Changing a minibinder against AdaA

The target is the bifunctional transcriptional activator/DNA repair enzyme AdaA from Blautia.

Target sequence, possibly a single domain: MDTAGKLVNSSHPRHARYHAQCVIALLLEDYFFTYDEKDPWNQMPSWLSELLLNMSKIENLQEGYEKMCELAPCSPSHLCRLLKQICGKTPTQYINQERLKYAVYLLAQTDREILDICECCGFSNVSHFYHLFREQFGVSPAKFRKTI

Starting binder sequence: SKVARFEDFLEGSMGVLRESGGETDPRAILNRLKDNPDVQKFLDGLSLDERLMFIEIMVLYRDAIESGLSPDEAIEDVRQQVLDIAASVLARQ

Predicted complex (target, then binder):
């Protein structure tokens, strides 16, 4: 018996609206208004911004932390410290968040199976992908796709 | 600046919704407009984060239409919701 069908019949439109507002707030904070550009003491070095731009390419995200360290002009420990200071994230946290954003894009834009999306984004463990996705977006990948 | 980019993104997003003919399904909106060169130019210029935000904007638009607003009313309601969220985020900084 499909309990999701019963929930659909009970009409939960506020769930989708609330979820969308939360994702928008996260993206505004994380992308458009990330770290105070008005405070010059927190400006990102040009090499780090270039590194993060390179990491946005899917082939680099698929390789993950090893690729990030390979591209960085400094030691892994220095990279970790600076990224934590400027972006509030470890390299692994940053990469996984970018992978999750890519997963959301694929969920919305394609009919690909969720397992395929997980692998395409570079996650090696499906259970970990589901955990991180729920932690970030509050719902499972399957439920996210249904509310789009 | 990032503020200027946000304003351009929001205005472009509202423009796409105006062209949607009242369609509320995000995938159907994108399919309906796939041959519109102005819309495609706008969408092609979006970063991944901006594409994600646009998807959620379309979800808010669907919610507004389903609550009984006309397309024009829904566009303005969604614009104001996004602006209110932006103001709240900026106030926390």
């Amino acid at each position: 018996m499909d309990t999701a069908g019963k929930l659909v019949n009970s009409s939960h439109p506020r769930h989708a609206r609330y979820h969308a507002q939360c994702v928008i707030a996260l993206l505004l904070e994380d992308y458009f208004f990330t770290y105070d550009e008005k405070d010059p003491w927190n400006q990102m070095p040009s090499w780090l911004s270039e590194l993060l731009l390179n990491m946005s390419k899917i082939e680099n995200l698929q390789e993950g932390y090893e690729k990030m360290c390979e591209l960085a002009p400094c030691s892994p420990s220095h990279l970790c410290r600076l990224l934590k200071q400027i972006c509030g994230k470890t390299p692994t946290q940053y990469i996984n968040q970018e992978r999750l954003k890519y997963a959301v894009y694929l969920l919305a834009q394609t009919d690909r199976e969720i397992l395929d999306i997980c692998e395409c984004c570079g996650f090696s463990n499906v259970s970990h992908f589901y955990h991180l996705f729920r932690e970030q977006f509050g719902v499972s990948p399957a439920k996210f796709r249904k509310t789009i | 600046s990032k503020v200027a980019r946000f304003e351009d993104f929001l205005e472009g997003s509202m423009g796409v919704l105006r062209e949607s003919g009242g369609e509320t399904d995000p995938r159907a909106i994108l399919n309906r407009l796939k041959d519109n060169p102005d819309v495609q130019k706008f969408l092609d210029g979006l970063s991944l984060d901006e594409r994600l935000m646009f998807i959620e904007i379309m979800v808010l638009y669907r919610d507004a239409i389903e609550s009984g607003l006309s397309p024009d009313e829904a566009i303005e309601d969604v614009r104001q919701q996004v602006l209110d969220i932006a103001a709240s985020v900026l106030a926390r900084q």

Every structure and every effect on binding described here comes from computation rather than measurement.

Design 1. The starting binder is the first baseline. Ile85Tyr replaces a helix 5 residue that rests against target Gln21, Ile24, Ala25 and Leu28. Predicted affinity is far lower, and the change is dropped. No reliable binding arrangement emerges, possibly because tyrosine is too long and polar to fit so close to the target helix.

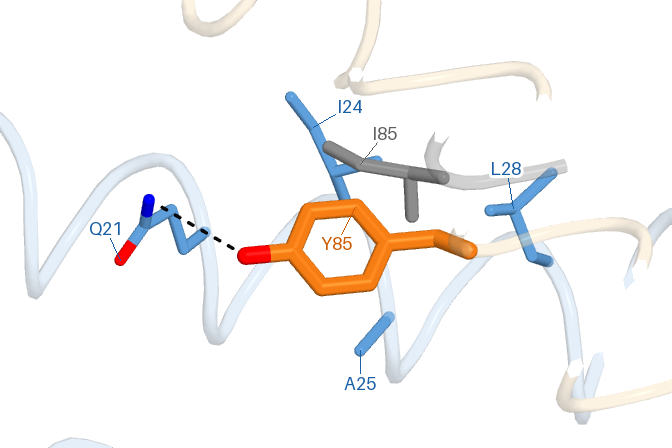
Ile85Tyr beside target Gln21, Ile24, Ala25 and Leu28, with the old side chain gray, the new one orange and target residues blue. In every panel, a dashed line is a polar contact in that particular model; the text counts only contacts that most of the models share.

Design 2. Arg51Lys and Glu56Tyr both lie in helix 4, where Arg51 touches target Tyr105 and Glu56 faces target Ala20, Val23 and Ile24. The pair is predicted to be beneficial and joins the baseline. Lys51 keeps the Tyr105 contact, which binder Ile55 now shares. Tyr56 retains the glutamate's neighbors, reaches target Phe144 and hydrogen-bonds to target His19. Replacing a charge with an aromatic ring on this nonpolar patch plausibly helps, though neither change is tested alone.

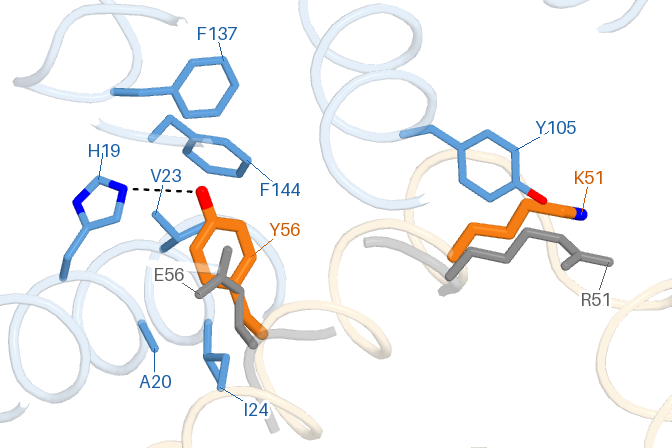
Glu56Tyr and Arg51Lys with target His19, Ala20, Val23, Ile24, Tyr105 and Phe144.

Design 3. Asp49Glu and Leu52His alter the early part of helix 4. Asp49 touches target Tyr31 and forms a salt bridge with target Lys101, while Leu52 contacts target Leu27, Lys101 and Val104. Computed binding goes down, so the baseline stands. Glu49 preserves the salt bridge and, like the aspartate, sits near the negative charge of target Glu98. His52 loses the Lys101 contact, and its polar ring may suit these hydrocarbon surfaces less well than leucine.

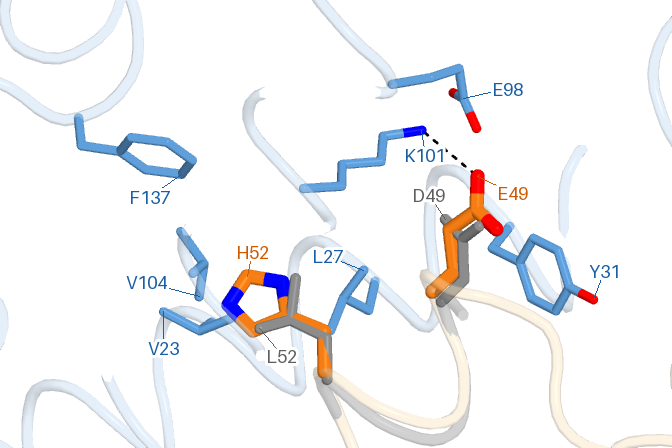
Asp49Glu and Leu52His with target Leu27, Tyr31, Glu98, Lys101 and Val104.

Design 4. Leu52Phe, Leu60Phe and Arg62Gly come together in helix 4. Leu52 meets target Leu27, Lys101 and Val104, Leu60 lies against target Arg17, Ala20 and Ile24, and Arg62 hydrogen-bonds to the backbone of target Thr147 and Ile148. The calculation strongly disfavors the set, which is discarded. There is no dependable complex to show why, but Phe52 could crowd its site, and glycine both removes the hydrogen-bonding side chain and tends to destabilize helices.

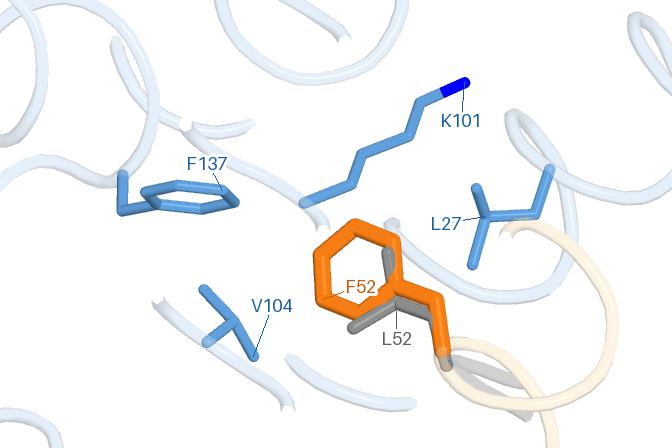
Leu52Phe with target Leu27, Lys101, Val104 and Phe137.

Design 5. Tyr56Glu restores the original glutamate, alongside Ser88Ala in helix 5. Tyr56 contacts target His19, Ala20, Val23, Ile24 and Phe144, whereas Ser88 has no lasting target partner. Predicted binding is sharply reduced, and the baseline is kept. The binder can no longer be placed with confidence. Trading the ring for a charge on a nonpolar surface seems the likelier cause.

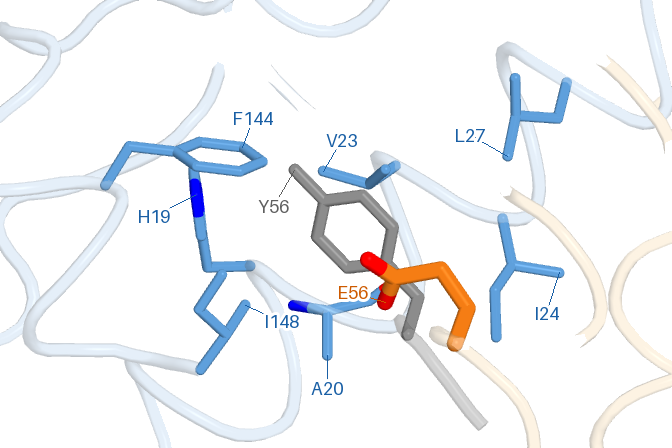
Tyr56Glu with target His19, Ala20, Val23, Ile24 and Phe144.

Design 6. Arg62Leu replaces the arginine bonded to the backbone of target Thr147 and Ile148, and Val89Phe enlarges a helix 5 residue touching target Ala25, Leu28 and Glu29. The combination is predicted to be deleterious and is set aside. Leu62 now meets target Val8, Phe89 exchanges target Ala25 for Phe32, and helix 1 loses some of its contacts. This suggests that the binder shifts, perhaps because leucine cannot supply the arginine's hydrogen bonds or because the new ring needs room.

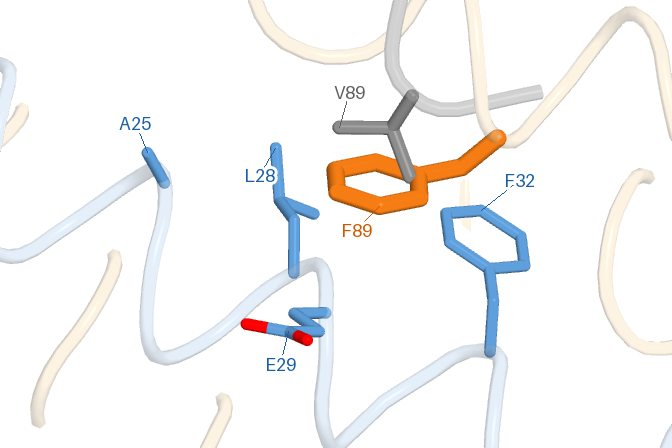
Val89Phe with target Ala25, Leu28, Glu29 and Phe32, the old binder overlaid on the new pose.

Design 7. Lys2Arg is paired with Leu60Phe. In helix 1, Lys2 hydrogen-bonds to the backbone of target Tyr31 and touches target Phe32, while Leu60 in helix 4 covers target Arg17, Ala20 and Ile24. Predicted binding is essentially unchanged, and neither change is adopted. Arg2 gives up the hydrogen bond but reaches target Tyr35. Phe60 adds a contact with target Gln21, which loses its hydrogen bond to binder Gln81, so gains and losses may cancel.

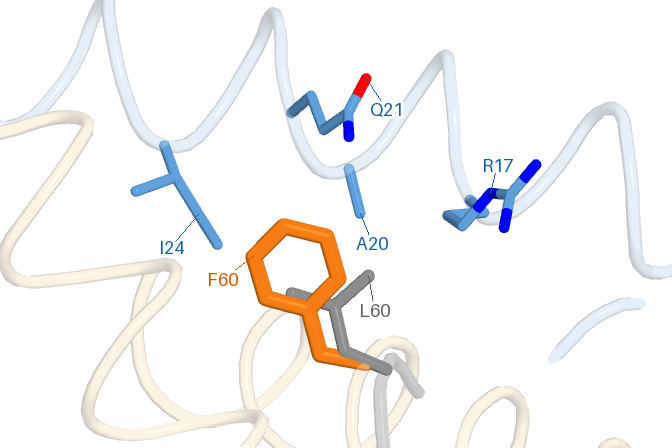
Leu60Phe with target Arg17, Ala20, Gln21 and Ile24.

Design 8. The changes are Tyr56Arg, Arg62Ala and Ala86Ser. Tyr56 occupies the patch around target Val23 and Phe144, Arg62 holds the end of the target chain, and Ala86 in helix 5 touches target Phe33. Computed binding goes down steeply, and all three are dropped. The modelled complex is too uncertain to assign blame, although a charge on the nonpolar patch and the loss of the Arg62 hydrogen bonds are both plausible costs.

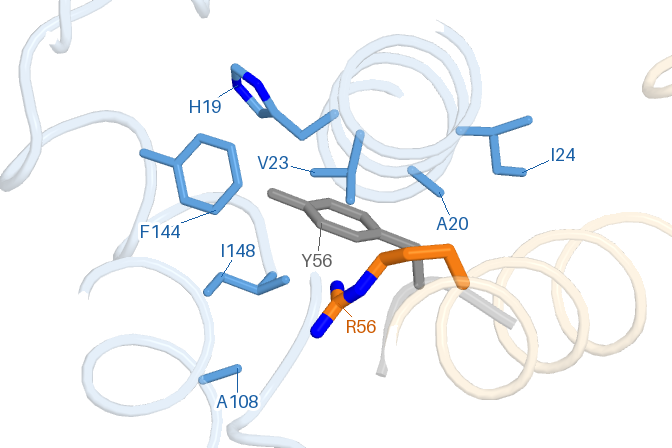
Tyr56Arg with target His19, Ala20, Val23, Ile24 and Phe144.

Design 9. Ile55Val and Arg62Asn shorten two helix 4 side chains. Ile55 sits against target Tyr105, Ala108 and Ile148, and Arg62 bonds to the backbone of target Thr147 and Ile148. Predicted affinity is much lower, leaving the baseline as it was. No trustworthy arrangement is found. Valine may leave a gap, and asparagine, though able to donate hydrogen bonds, may lack arginine's reach.

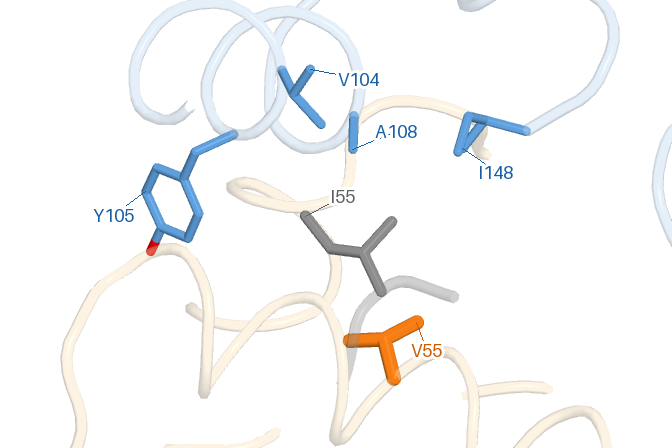
Ile55Val, overlaid on the baseline pose, with target Val104, Tyr105, Ala108 and Ile148.

Design 10. Gln81Trp replaces a helix 5 residue that hydrogen-bonds to target Gln21. The change is predicted to be neutral and is not kept. Trp81 lies against target Gln21 and Ile24, but the hydrogen bond is gone and binder Ile85 loses contact with both residues. The ring appears mostly to take over surface that its neighbor already covered.

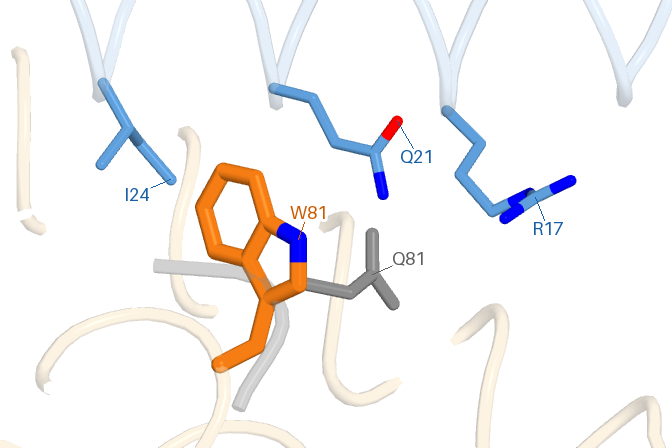
Gln81Trp with target Arg17, Gln21 and Ile24.

Design 11. Ile55Leu moves the branch point of the side chain touching target Tyr105, Ala108 and Ile148. Computed binding stays about level, and isoleucine remains. Leu55 keeps Ala108 and Ile148 but leaves Tyr105. Among other adjustments, binder Arg27 gains a hydrogen bond to the backbone of target Ala108, while binder Ser47 loses one to target Tyr31. The site seems to accept either shape of this equally sized hydrocarbon.

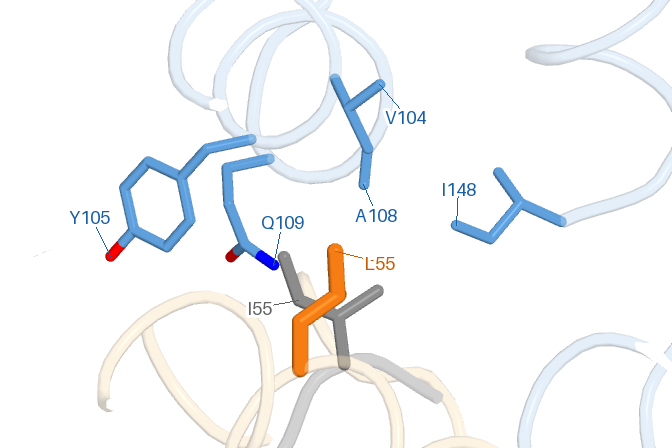
Ile55Leu with target Val104, Tyr105, Ala108 and Ile148.

Design 12. Glu50Asp and Leu60Glu both fall in helix 4. Glu50 hydrogen-bonds to target Tyr31 and touches target Phe32, and Leu60 contacts target Arg17, Ala20 and Ile24. The pair is predicted to be strongly deleterious and is discarded. Its contacts cannot be read reliably. Aspartate may fall short of Tyr31, and Glu60 would put a charge against nonpolar Ala20 and Ile24, a cost that nearby Arg17 need not offset.

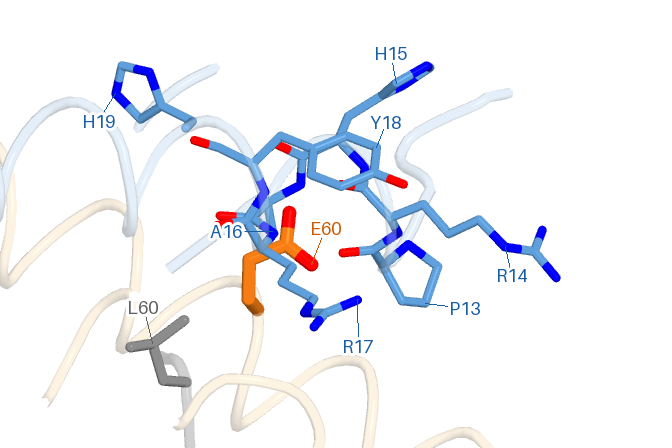
Leu60Glu, overlaid on the baseline pose, with target residues Pro13 through His19.

Design 13. Lys51His, Leu52Val and Leu60Ser run along helix 4. Lys51 touches target Tyr105, Leu52 meets target Leu27, Lys101 and Val104, and Leu60 covers target Arg17, Ala20 and Ile24. Predicted binding is reduced, so the baseline holds. His51 and Val52 keep the same partners, but Ser60 only grazes Ala20 and Ile24, and binder Ile55 and Val59 also lose contacts. Thinner hydrophobic coverage probably outweighs a new salt bridge between binder Asp77 and target Arg17.

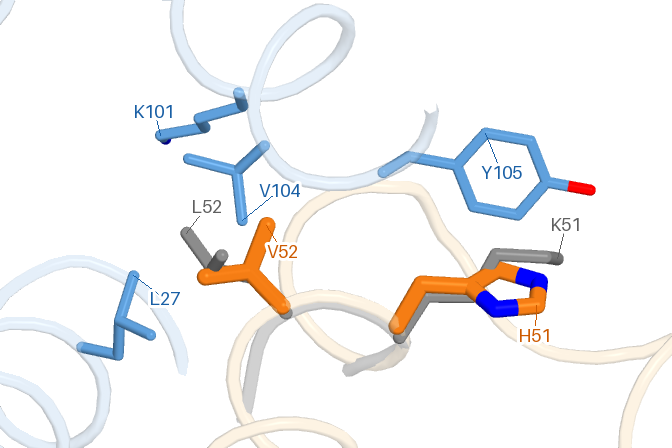
Leu52Val and Lys51His with target Leu27, Lys101, Val104 and Tyr105.

Design 14. Phe6Arg, Leu52Arg and Asp63Arg introduce three arginines. Phe6 in helix 1 nestles against target Leu28, Phe32 and Phe33. In helix 4, Leu52 touches target Leu27, Lys101 and Val104, and Asp63 forms a salt bridge with target Arg17. The set is heavily disfavored by the calculation and is dropped. No credible complex results, plausibly because two hydrophobic contacts become charged and positive side chains now face Lys101 and Arg17.

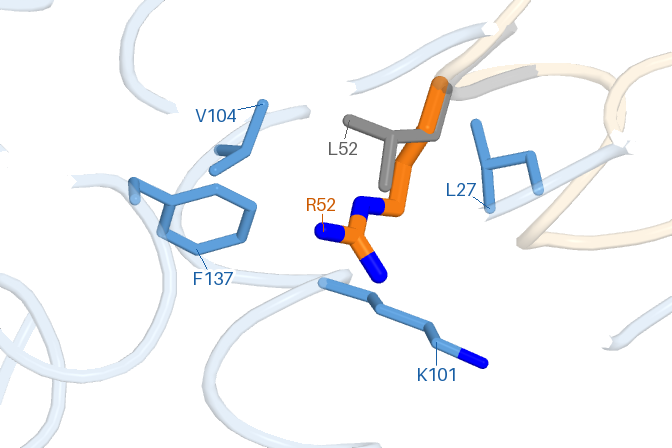
Leu52Arg, overlaid on the baseline pose, with target Leu27, Lys101, Val104 and Phe137.

Design 15. Arg27Lys and Leu33Ala in helix 2 accompany Ser88Ala in helix 5. Arg27 lies along target Ala108, Gln109 and Thr110 and forms a salt bridge with target Asp111, close to the positive charge of target Arg145. Neither Leu33 nor Ser88 consistently touches the target. Predicted affinity is far higher, and all three changes enter the baseline. Lys27 keeps the salt bridge, and its backbone hydrogen-bonds to that of target Ala108. Binder Leu30 now reaches target Tyr105 and Ala108, although binder Tyr56 loses its hydrogen bond to target His19. Less repulsion from Arg145, or helix 2 settling closer around the smaller Ala33, could explain the gain, but the contributions cannot be separated.

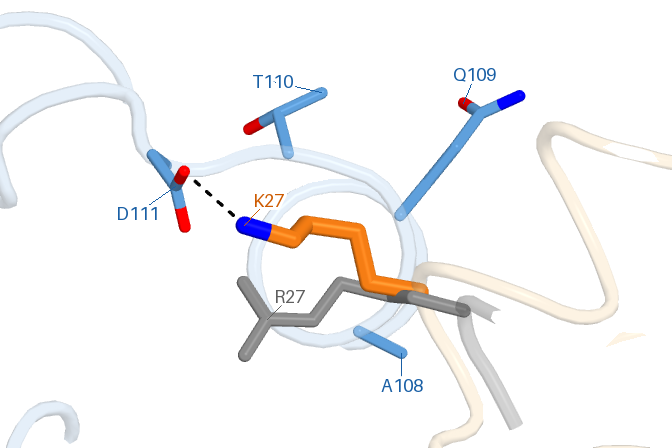
Arg27Lys with target Ala108, Gln109, Thr110 and Asp111.

Design 16. Leu30Phe enlarges the helix 2 residue now lying against target Tyr105, Ala108 and Gln109. Computed binding goes up, and the change is kept. Phe30 has the same partners, and binder Pro26 gains a contact with target Ala108. The broader ring probably covers this surface more fully than leucine does.

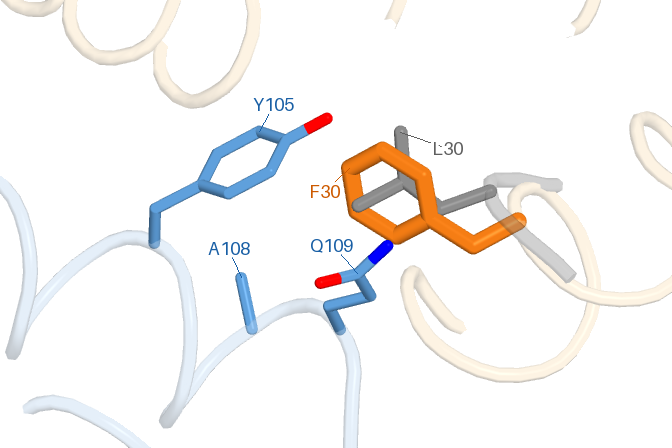
Leu30Phe with target Tyr105, Ala108 and Gln109.

Design 16 is the best overall, with a confidently modelled interface and predicted binding far better than at the start. It carries Arg27Lys, Leu30Phe, Leu33Ala, Arg51Lys, Glu56Tyr and Ser88Ala.

Final binder sequence: SKVARFEDFLEGSMGVLRESGGETDPKAIFNRAKDNPDVQKFLDGLSLDEKLMFIYIMVLYRDAIESGLSPDEAIEDVRQQVLDIAAAVLARQ

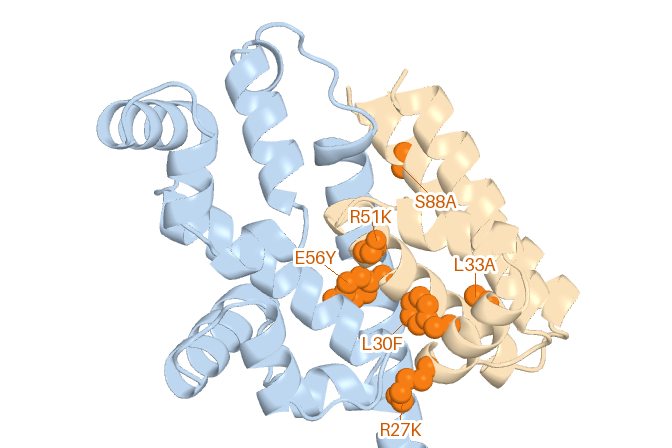
The final complex, with the target pale blue, the binder pale orange and side chains that differ from the start as orange spheres.

Against this target, the predictions favor a hydrophobic center on helix 4: leucine at binder position 52, isoleucine or leucine at 55, tyrosine at 56, and leucine or phenylalanine at 60. Binder Phe6, Met53 and Ile85 extend this cover around target Leu28. On helix 2, they favor phenylalanine at 30 against target Tyr105 and Ala108, the only gain traced to a single change, in a background containing Lys27 and Ala33.

Around that center, the favored design pairs binder Lys27, Asp49, Asp63 and Arg92 with target Asp111, Lys101, Arg17 and Glu29, respectively, while binder Arg62 reaches the target backbone. Every design replacing Arg62 has lower predicted affinity, though each also carries other changes. The predictions argue against tyrosine at binder position 85 and, on the less direct evidence of combined changes, against charge at 6, 52, 56 or 60 and smaller side chains at 52, 55 or 60.